Q: The target is a DUF4404 domain-containing protein from Pirellulaceae.

Target sequence: MRTELEKTLDQLHLQLQDVSELDEDEREQLRETIAKIKSSLDESEVNSHSLATGLQTATQSFSDTHPKLTENLGRVADMLSQMGI

Starting minibinder sequence: SPPAKKLKKLLKKMIETAQKYQKIKKNAEKELKKMVKRAKKKGKNLKKTKAIANLILTTLVDAMADILNDMLLEIIAAAEAVMEERKAKAAANS

Structure prediction before any mutation:
């Protein structure tokens, strides 16, 4: 999970260095920015809610732009409702 | 029951992951805004820097969404197992 996000950022960083005509200061800033984003991959606090409400709330900001996620959330919501959860 | 326990565990794991990803997304937005502000202050190519910032953010969020979707597929499979268990139990009691 973290390894995949870290690999994604590293690959993008390499691609940006190859195709973006960055001066040395811009390259240093990009490296620092990516490093700061990568450092946050280690630290997150988790807040618990009811399972159904928690799932909808936590995924809402990702589902709006991702149709597959929205579709599968709908399937799960229907299944949970049918089970009384 | 083992299927219901697995479903509950997967749901909690997905909620935890989604909450973690929301915080990472917020931090990434903050850092990328700093990068754009510094580029403006130093007279760098602002349009190019904004495009790079947007590409980093959208690429990161797309990867997060893919991981969350894979977790949903596991949850769907676990939910189907719970439904099958309940159907079998109802048939045995009728």
């Amino acid at each position: 999970m973290r390894t995949e996000l870290e690999k994604t950022l590293d690959q993008l960083h390499l691609q940006l260095q190859d195709v973006s005509e960055l001066d040395e200061d811009e390259r240093e800033q990009l490296r620092e920015t990516i490093a700061k984003i990568k450092s946050s991959l280690d630290e997150s606090e988790v807040n618990s809610h009811s399972l159904a409400t928690g799932l909808q709330t936590a995924t809402q900001s990702f589902s709006d732009t991702h149709p597959k996620l929205t579709e599968n959330l709908g399937r799960v919501a229907d299944m949970l409702s049918q089970m009384g959860i | 029951s083992p299927p219901a326990k697995k479903l509950k565990k997967l749901l909690k794991k997905m909620i935890e992951t989604a909450q973690k990803y929301q915080k990472i997304k917020k931090n990434a937005e903050k850092e990328l805004k700093k990068m754009v502000k510094r580029a403006k202050k130093k007279g760098k190519n602002l349009k190019k820097t904004k495009a790079i910032a947007n590409l980093i953010l959208t690429t990161l969020v797309d990867a997060m969404a893919d991981i969350l979707n894979d977790m949903l597929l596991e949850i769907i499979a676990a939910a189907e197992a719970v439904m099958e268990e309940r159907k079998a139990k109802a048939a045995a009691n009728s």

A: All structures and binding effects here are computed predictions, with no experimental test behind them.

Q: What does the binder substitution p.Ile15Glu do in the first round?

A: It is expected to help. In helix 1, binder Ile15 lies against target Leu51, Gly54 and Leu55. Glutamate keeps the latter two but leaves Leu51, as does binder Leu11. These losses don't explain the gain. The variant becomes the parent, the best design so far, on which new substitutions are made and judged.

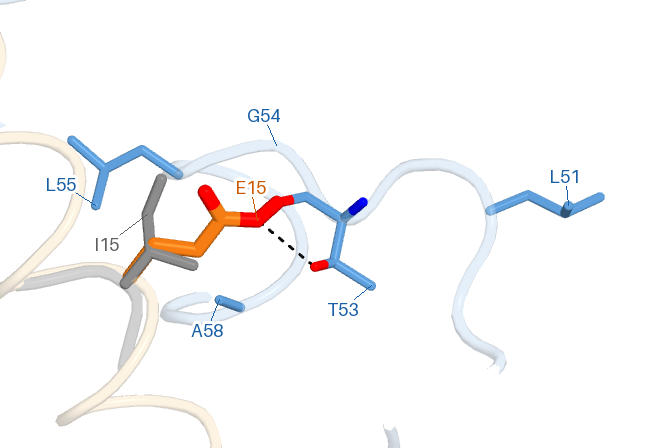
The p.Ile15Glu site, with the old side chain gray, the new one orange, and target residues including Leu51, Gly54 and Leu55 blue. Only one of the repeated predictions is pictured each time, with dashes for its possible hydrogen bonds; the description keeps to bonds found in a majority of the models.

Q: What about p.Lys20Arg together with p.Ala63Gly?

A: Little change is expected, so the parent stays. In helix 1, binder Lys20 rests on target Ser44, whereas arginine only grazes Glu43 and Val46. In helix 2, glycine gives up the contact of binder Ala63 with target Thr8. Neither original contact appears essential.

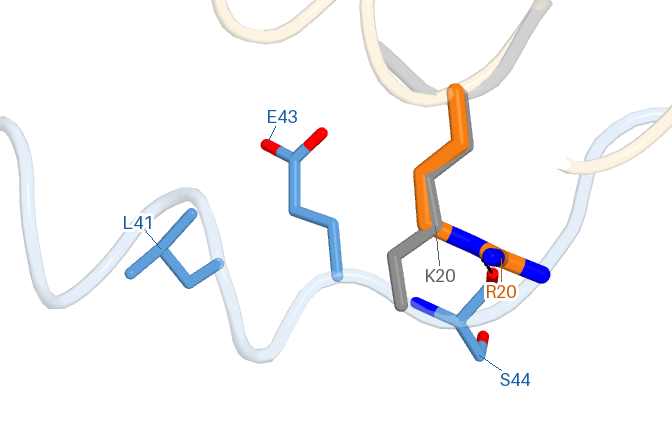
The p.Lys20Arg site beside target Leu41, Glu43 and Ser44.

Q: How do p.Tyr21Met and p.Asn27Glu fare as a pair?

A: They are predicted to be neutral and aren't kept. Both sit in helix 1. Binder Met21 retains tyrosine's contact with target Phe62 and trades Leu5 for Met1, so it still has hydrophobic partners. Binder Glu27 stays against target Ser40 without asparagine's hydrogen bond.

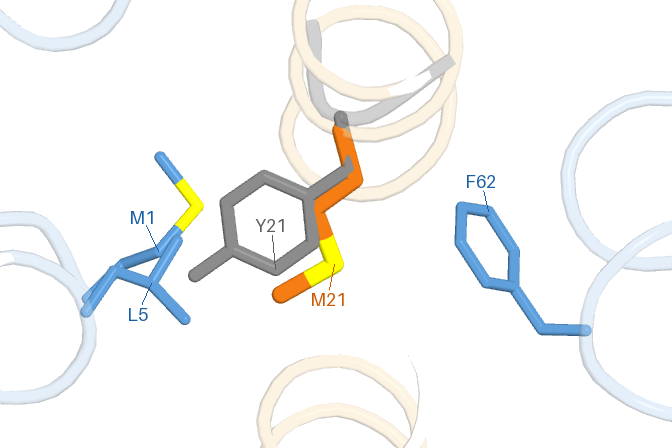
The p.Tyr21Met site with target Met1, Leu5 and Phe62.

Q: And p.Lys25Met with p.Ala65Glu?

A: That pair is expected to hurt and is dropped. In the parent, binder Lys25 in helix 1 just brushes target Ser61 and Phe62, while binder Ala65 in helix 2 sits against target His66. The variant can't be placed reliably on the target, so its contacts are unknown. Glutamate may fit poorly in alanine's space, but either substitution could be responsible.

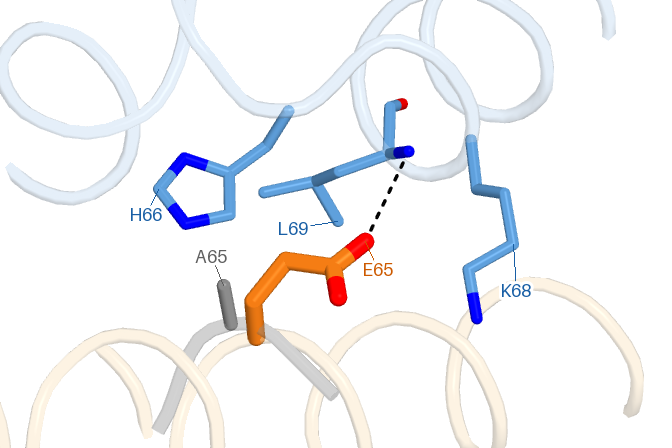
The p.Ala65Glu site near target His66, Lys68 and Leu69.

Q: What happens with p.Val61Pro?

A: Proline is expected to hurt, so valine stays. Binder Val61 meets target Phe62, and the variant yields no dependable model of the complex. Proline lacks the backbone hydrogen that a helix uses for bonding, so it plausibly distorts helix 2 at this contact.

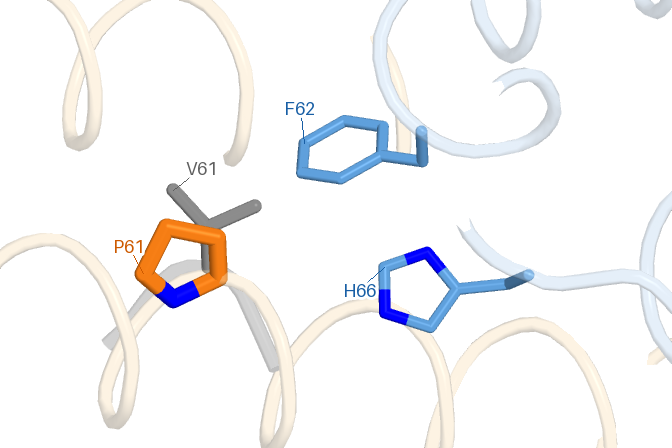
The p.Val61Pro site with target Phe62 and His66.

Q: Does p.Ile56Val make a difference?

A: Essentially none is predicted, and the parent stands. Binder Ile56, in helix 2, touches target Leu12 and Leu16, while the shorter valine reaches only Leu12. A slightly smaller hydrophobic side chain seems sufficient.

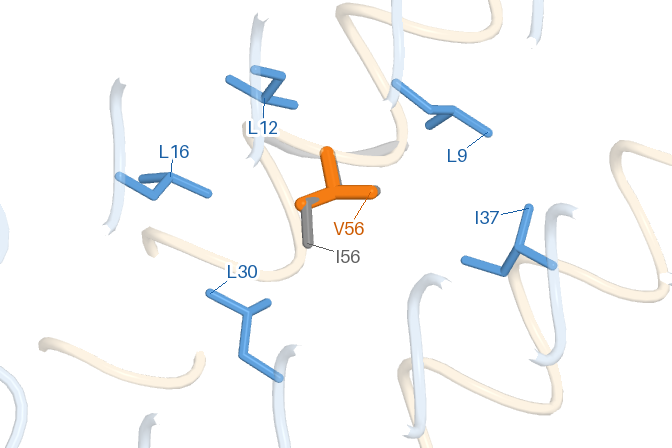
The p.Ile56Val site among target residues including Leu12 and Leu16.

Q: What comes of combining p.Lys44Ser and p.Ala65Glu?

A: The combination is expected to hurt and is set aside. Binder Lys44, in the loop between the helices, forms salt bridges with target Asp23 and Asp25, which serine cannot make. No trustworthy arrangement emerges to show the new contacts, including whether binder position 65 still meets target His66. Both pairs containing Glu65 fare worse, which casts suspicion on it without isolating it.

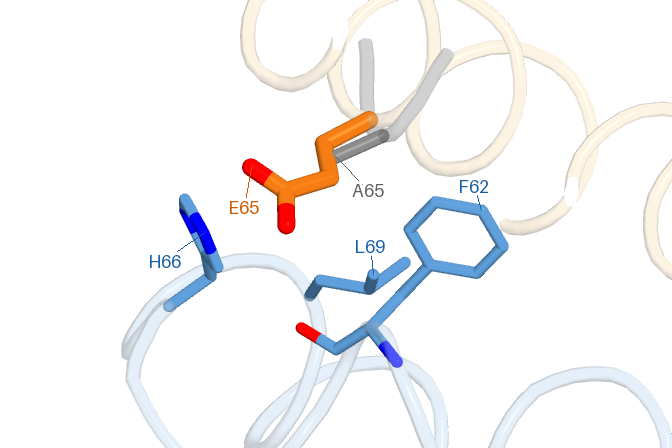
The p.Ala65Glu site alongside target Phe62, His66 and Leu69.

Q: How does p.Met35Ile compare with the parent?

A: It is expected to hurt badly, and methionine is retained. Binder Met35 extends from helix 1 to target Leu30 and Thr33. With isoleucine, the binder's placement is too uncertain to read contacts. Both side chains are hydrophobic, so shape may matter: isoleucine branches near the backbone and lacks methionine's flexible reach.

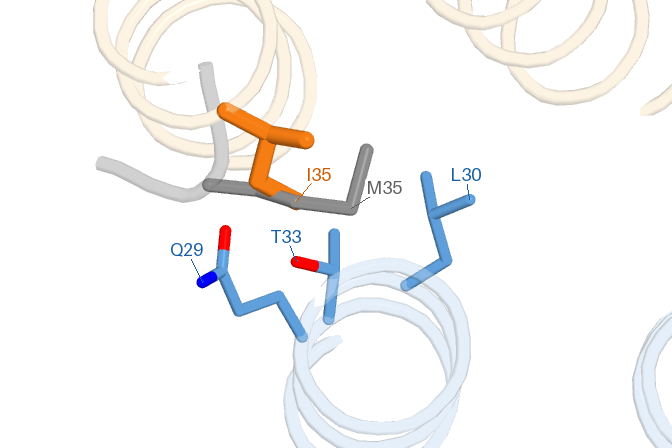
The p.Met35Ile site facing target Gln29, Leu30 and Thr33.

Q: What about the round with p.Lys13Ile and p.Ala63Lys?

A: Together they are expected to help, and both enter the parent. Binder position 13, in helix 1, has no consistent target contact before or after. Where binder Ala63 touches only target Thr8, lysine also lies along Glu4 and Leu5 and forms a salt bridge with Glu4. Binder Glu16 gains target Val46 too. Lysine's long stem and charged tip offer the likelier explanation, though the two substitutions aren't separated.

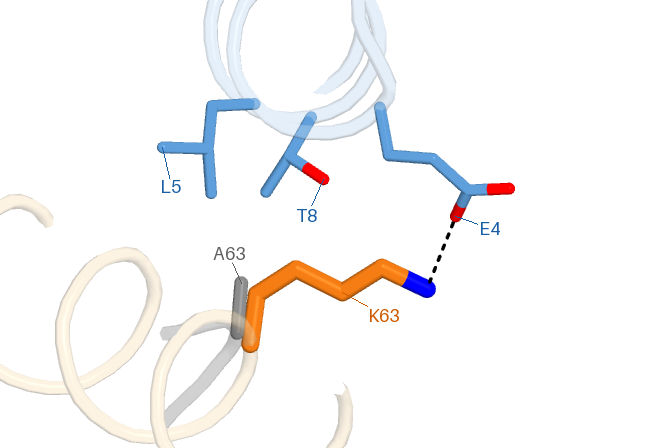
The p.Ala63Lys site with target Glu4, Leu5 and Thr8.

Q: What is the effect of p.Met35Ser?

A: Serine is expected to hurt and isn't adopted. It hydrogen-bonds to target Thr33 but gives up methionine's packing against Leu30 and Thr33. Other contacts shift, and binder Lys48 loses its salt bridge to target Glu26. Taken with the isoleucine result, this suggests the site prefers a long, flexible hydrophobic side chain.

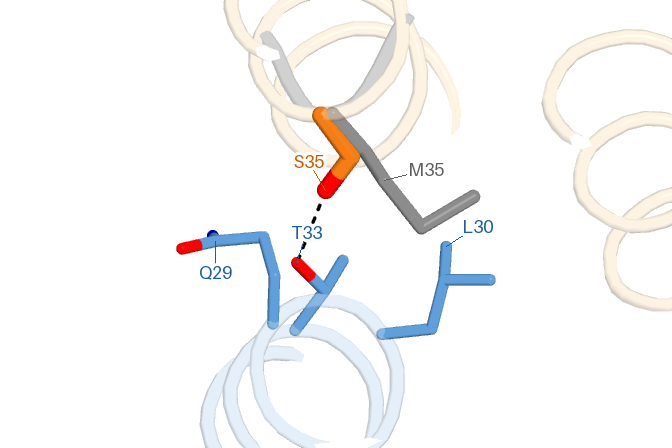
The p.Met35Ser site beside target Gln29, Leu30 and Thr33.

Q: And if p.Lys25Tyr accompanies p.Asn27Met?

A: This is expected to hurt, leaving the parent in place. Binder Lys25 skims target Ser61 and Phe62, while tyrosine finds no steady partner. Binder Met27 still touches target Ser40 but loses asparagine's hydrogen bonds to Ser40 and the Lys36 backbone. That loss may contribute, although the earlier pair with Glu27 gives up the Ser40 bond at no evident cost, so the cause is unsettled.

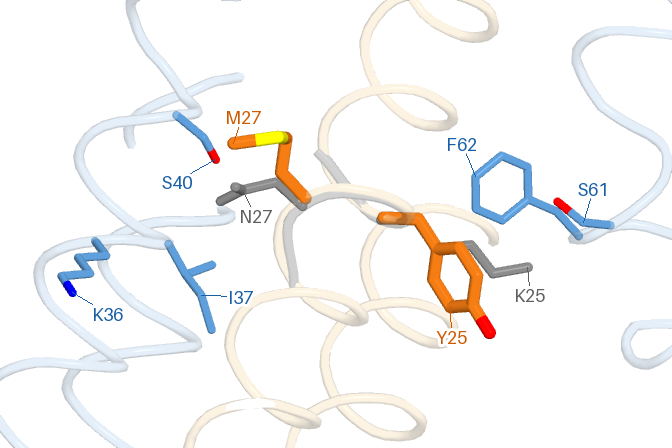
The p.Asn27Met and p.Lys25Tyr sites with target Lys36, Ile37, Ser40, Ser61 and Phe62.

Q: Where do p.Arg38Lys and p.Met83Leu leave the design?

A: Predicted binding is about level, and neither is kept. In helix 1, binder Arg38 makes a salt bridge with target Asp25 and a hydrogen bond with Gln29; lysine instead sits near the like charge of target Lys36. In helix 2, binder Leu83 keeps target Met79 and Met83 but loses Gln82. The contacts don't explain why these losses are tolerated.

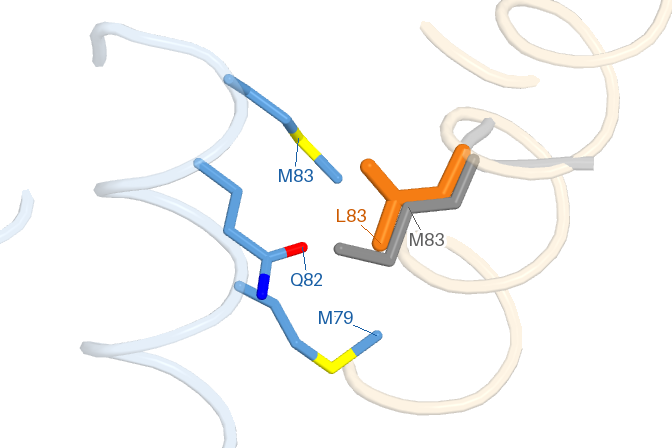
The binder's p.Met83Leu site against target Met79, Gln82 and Met83.

Q: What does p.Met14Phe do?

A: Phenylalanine is expected to help and is carried forward. From helix 1, binder Met14 contacts target Leu55, whereas the ring reaches Leu55, Thr59 and Leu73. It probably fills this largely hydrophobic space more completely. Among other shifts, binder Gln22 gains a hydrogen bond to target Ser61.

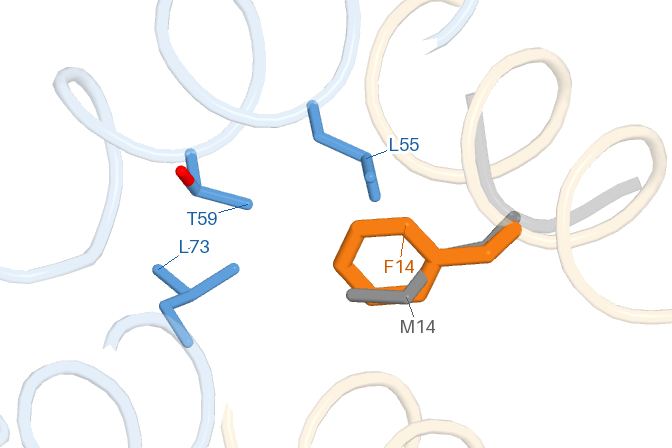
The p.Met14Phe site with target Leu55, Thr59 and Leu73.

Q: How about p.Ala18Met, one helical turn along?

A: No appreciable change is expected, so alanine remains. Binder Ala18 touches target Ala58, and methionine adds Thr57 and Phe62. However, binder Phe14 loses target Leu55, so gains at one position may be offset at its neighbor.

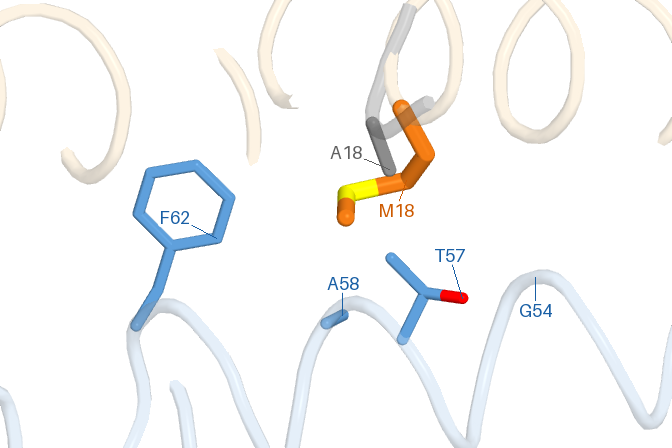
The p.Ala18Met site near target Gly54, Thr57, Ala58 and Phe62.

Q: What follows from p.Leu60Glu plus p.Met71Ile?

A: They are expected to hurt severely and are discarded. In helix 2, binder Leu60 nestles against target Leu5 and Leu9, and binder Met71 against target Met1. The variant has no convincing modeled fit. Burying a charge among leucines is a plausible cause, but isoleucine's share can't be separated out.

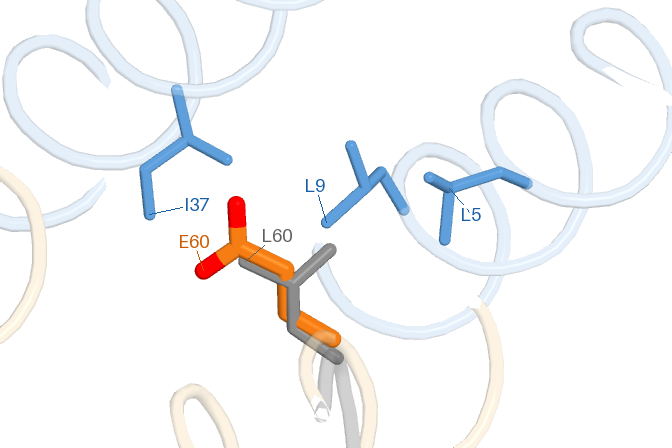
The p.Leu60Glu site among target Leu5, Leu9 and Ile37.

Q: What is the prediction for p.Gln22Phe?

A: It comes out roughly even with the parent, which is retained. Binder Gln22, in helix 1, hydrogen-bonds to target Ser61, while phenylalanine leans on Thr57 instead. The new packing may compensate for the lost polar contact.

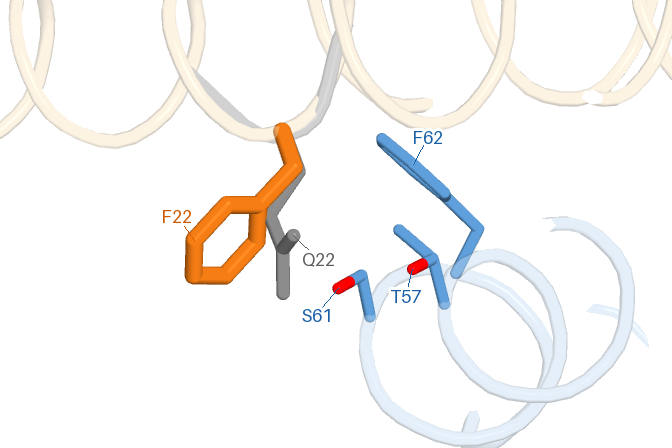
The p.Gln22Phe site with target Thr57, Ser61 and Phe62.

Q: And for p.Ile56Trp?

A: Tryptophan is expected to hurt greatly, so isoleucine stays. The large ring keeps target Leu12 but leaves Leu16 for Leu30 and Ile34. Farther off, binder Asn27 loses its hydrogen bonds to target Lys36 and Ser40. Since valine is tolerated here, excess bulk probably disturbs how the helices sit together.

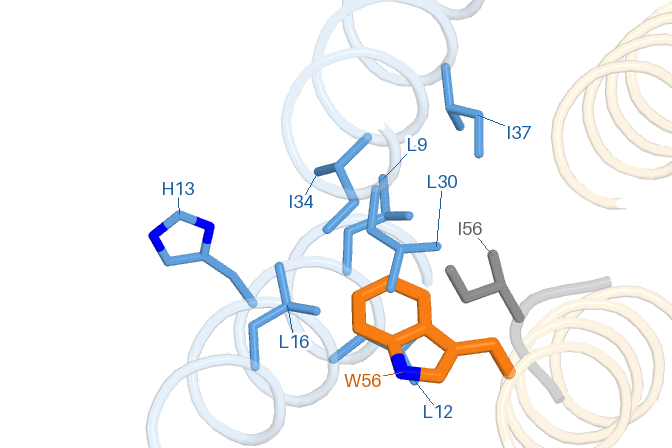
The p.Ile56Trp site amid target residues including Leu12, Leu16, Leu30 and Ile34.

Q: How does the round with p.Arg38Tyr and p.Thr49Ser turn out?

A: The expected effect is negligible, and the parent is unchanged. Binder Tyr38 rests on target Gln29 without arginine's hydrogen bond to it or the salt bridge to Asp25. Binder position 49, in helix 2, has no lasting target contact with either side chain. Arginine's polar contacts again look dispensable.

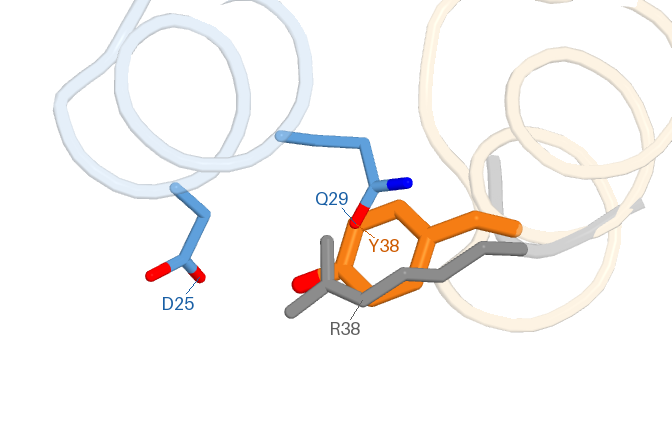
The p.Arg38Tyr site beside target Asp25 and Gln29.

Q: What about p.Tyr21Phe with p.Leu72Ala?

A: The pair is expected to help, and both are kept. Binder Phe21 retains target Leu5 and Phe62 and adds Met1, a nonpolar setting that may suit a ring without a hydroxyl. In helix 2, binder Leu72 presses against target Leu69, Asn72, Leu73 and Val76, while alanine hardly reaches that surface. Binder Leu68 gains target Leu69, perhaps because the helix settles differently. Neither substitution can be credited alone.

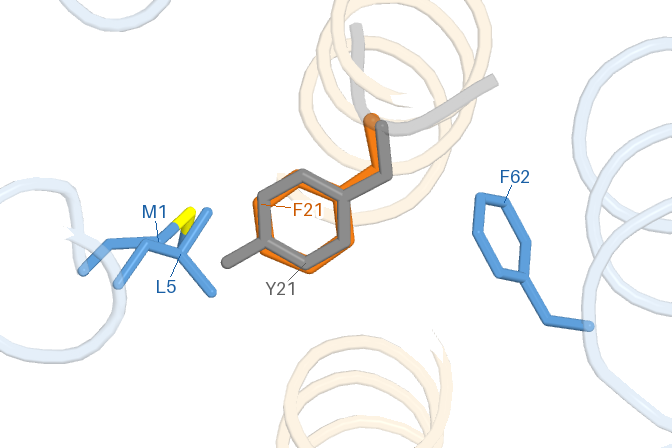
The p.Tyr21Phe site with target Met1, Leu5 and Phe62.

Q: Which design ranks best overall?

A: The one carrying p.Lys13Ile, p.Met14Phe, p.Ile15Glu, p.Tyr21Phe, p.Ala63Lys and p.Leu72Ala. It is predicted to be far better than the start, and its interface is modeled with confidence.

Final sequence: SPPAKKLKKLLKIFEETAQKFQKIKKNAEKELKKMVKRAKKKGKNLKKTKAIANLILTTLVDKMADILNDMALEIIAAAEAVMEERKAKAAANS

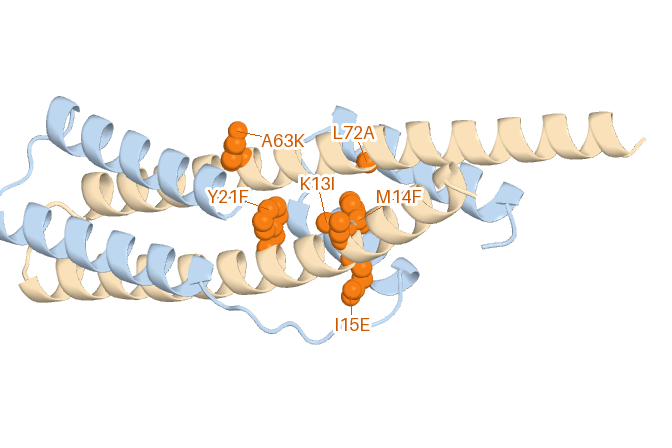
The whole final complex, with the target pale blue, the binder pale orange and side chains that differ from the start as orange spheres.

Q: What does this target want from a binder?

A: The predictions favor two helices presenting well-fitted hydrophobic side chains. On helix 1, that means phenylalanine at binder position 14 against target Leu55 and Leu73, a sizable nonpolar group at 21 against target Met1, Leu5 and Phe62, and flexible methionine at 35 against target Leu30 and Thr33. On helix 2, they favor isoleucine or valine at 56 beside target Leu12, and valine at 61 beside target Phe62.

Paired substitutions give more tentative support to binder Leu60 among the target's leucines, small Ala65 at target His66, and Lys63 reaching target Glu4. Glutamate is preferred to isoleucine at binder position 15 for unclear reasons, while positions 18, 22 and 38 tolerate the alternatives tried and 72 needs no large side chain.

The predictions disfavor proline at binder position 61, tryptophan's bulk at 56, and isoleucine or serine at 35. With less certainty, they also argue against a negative charge at 60 or 65.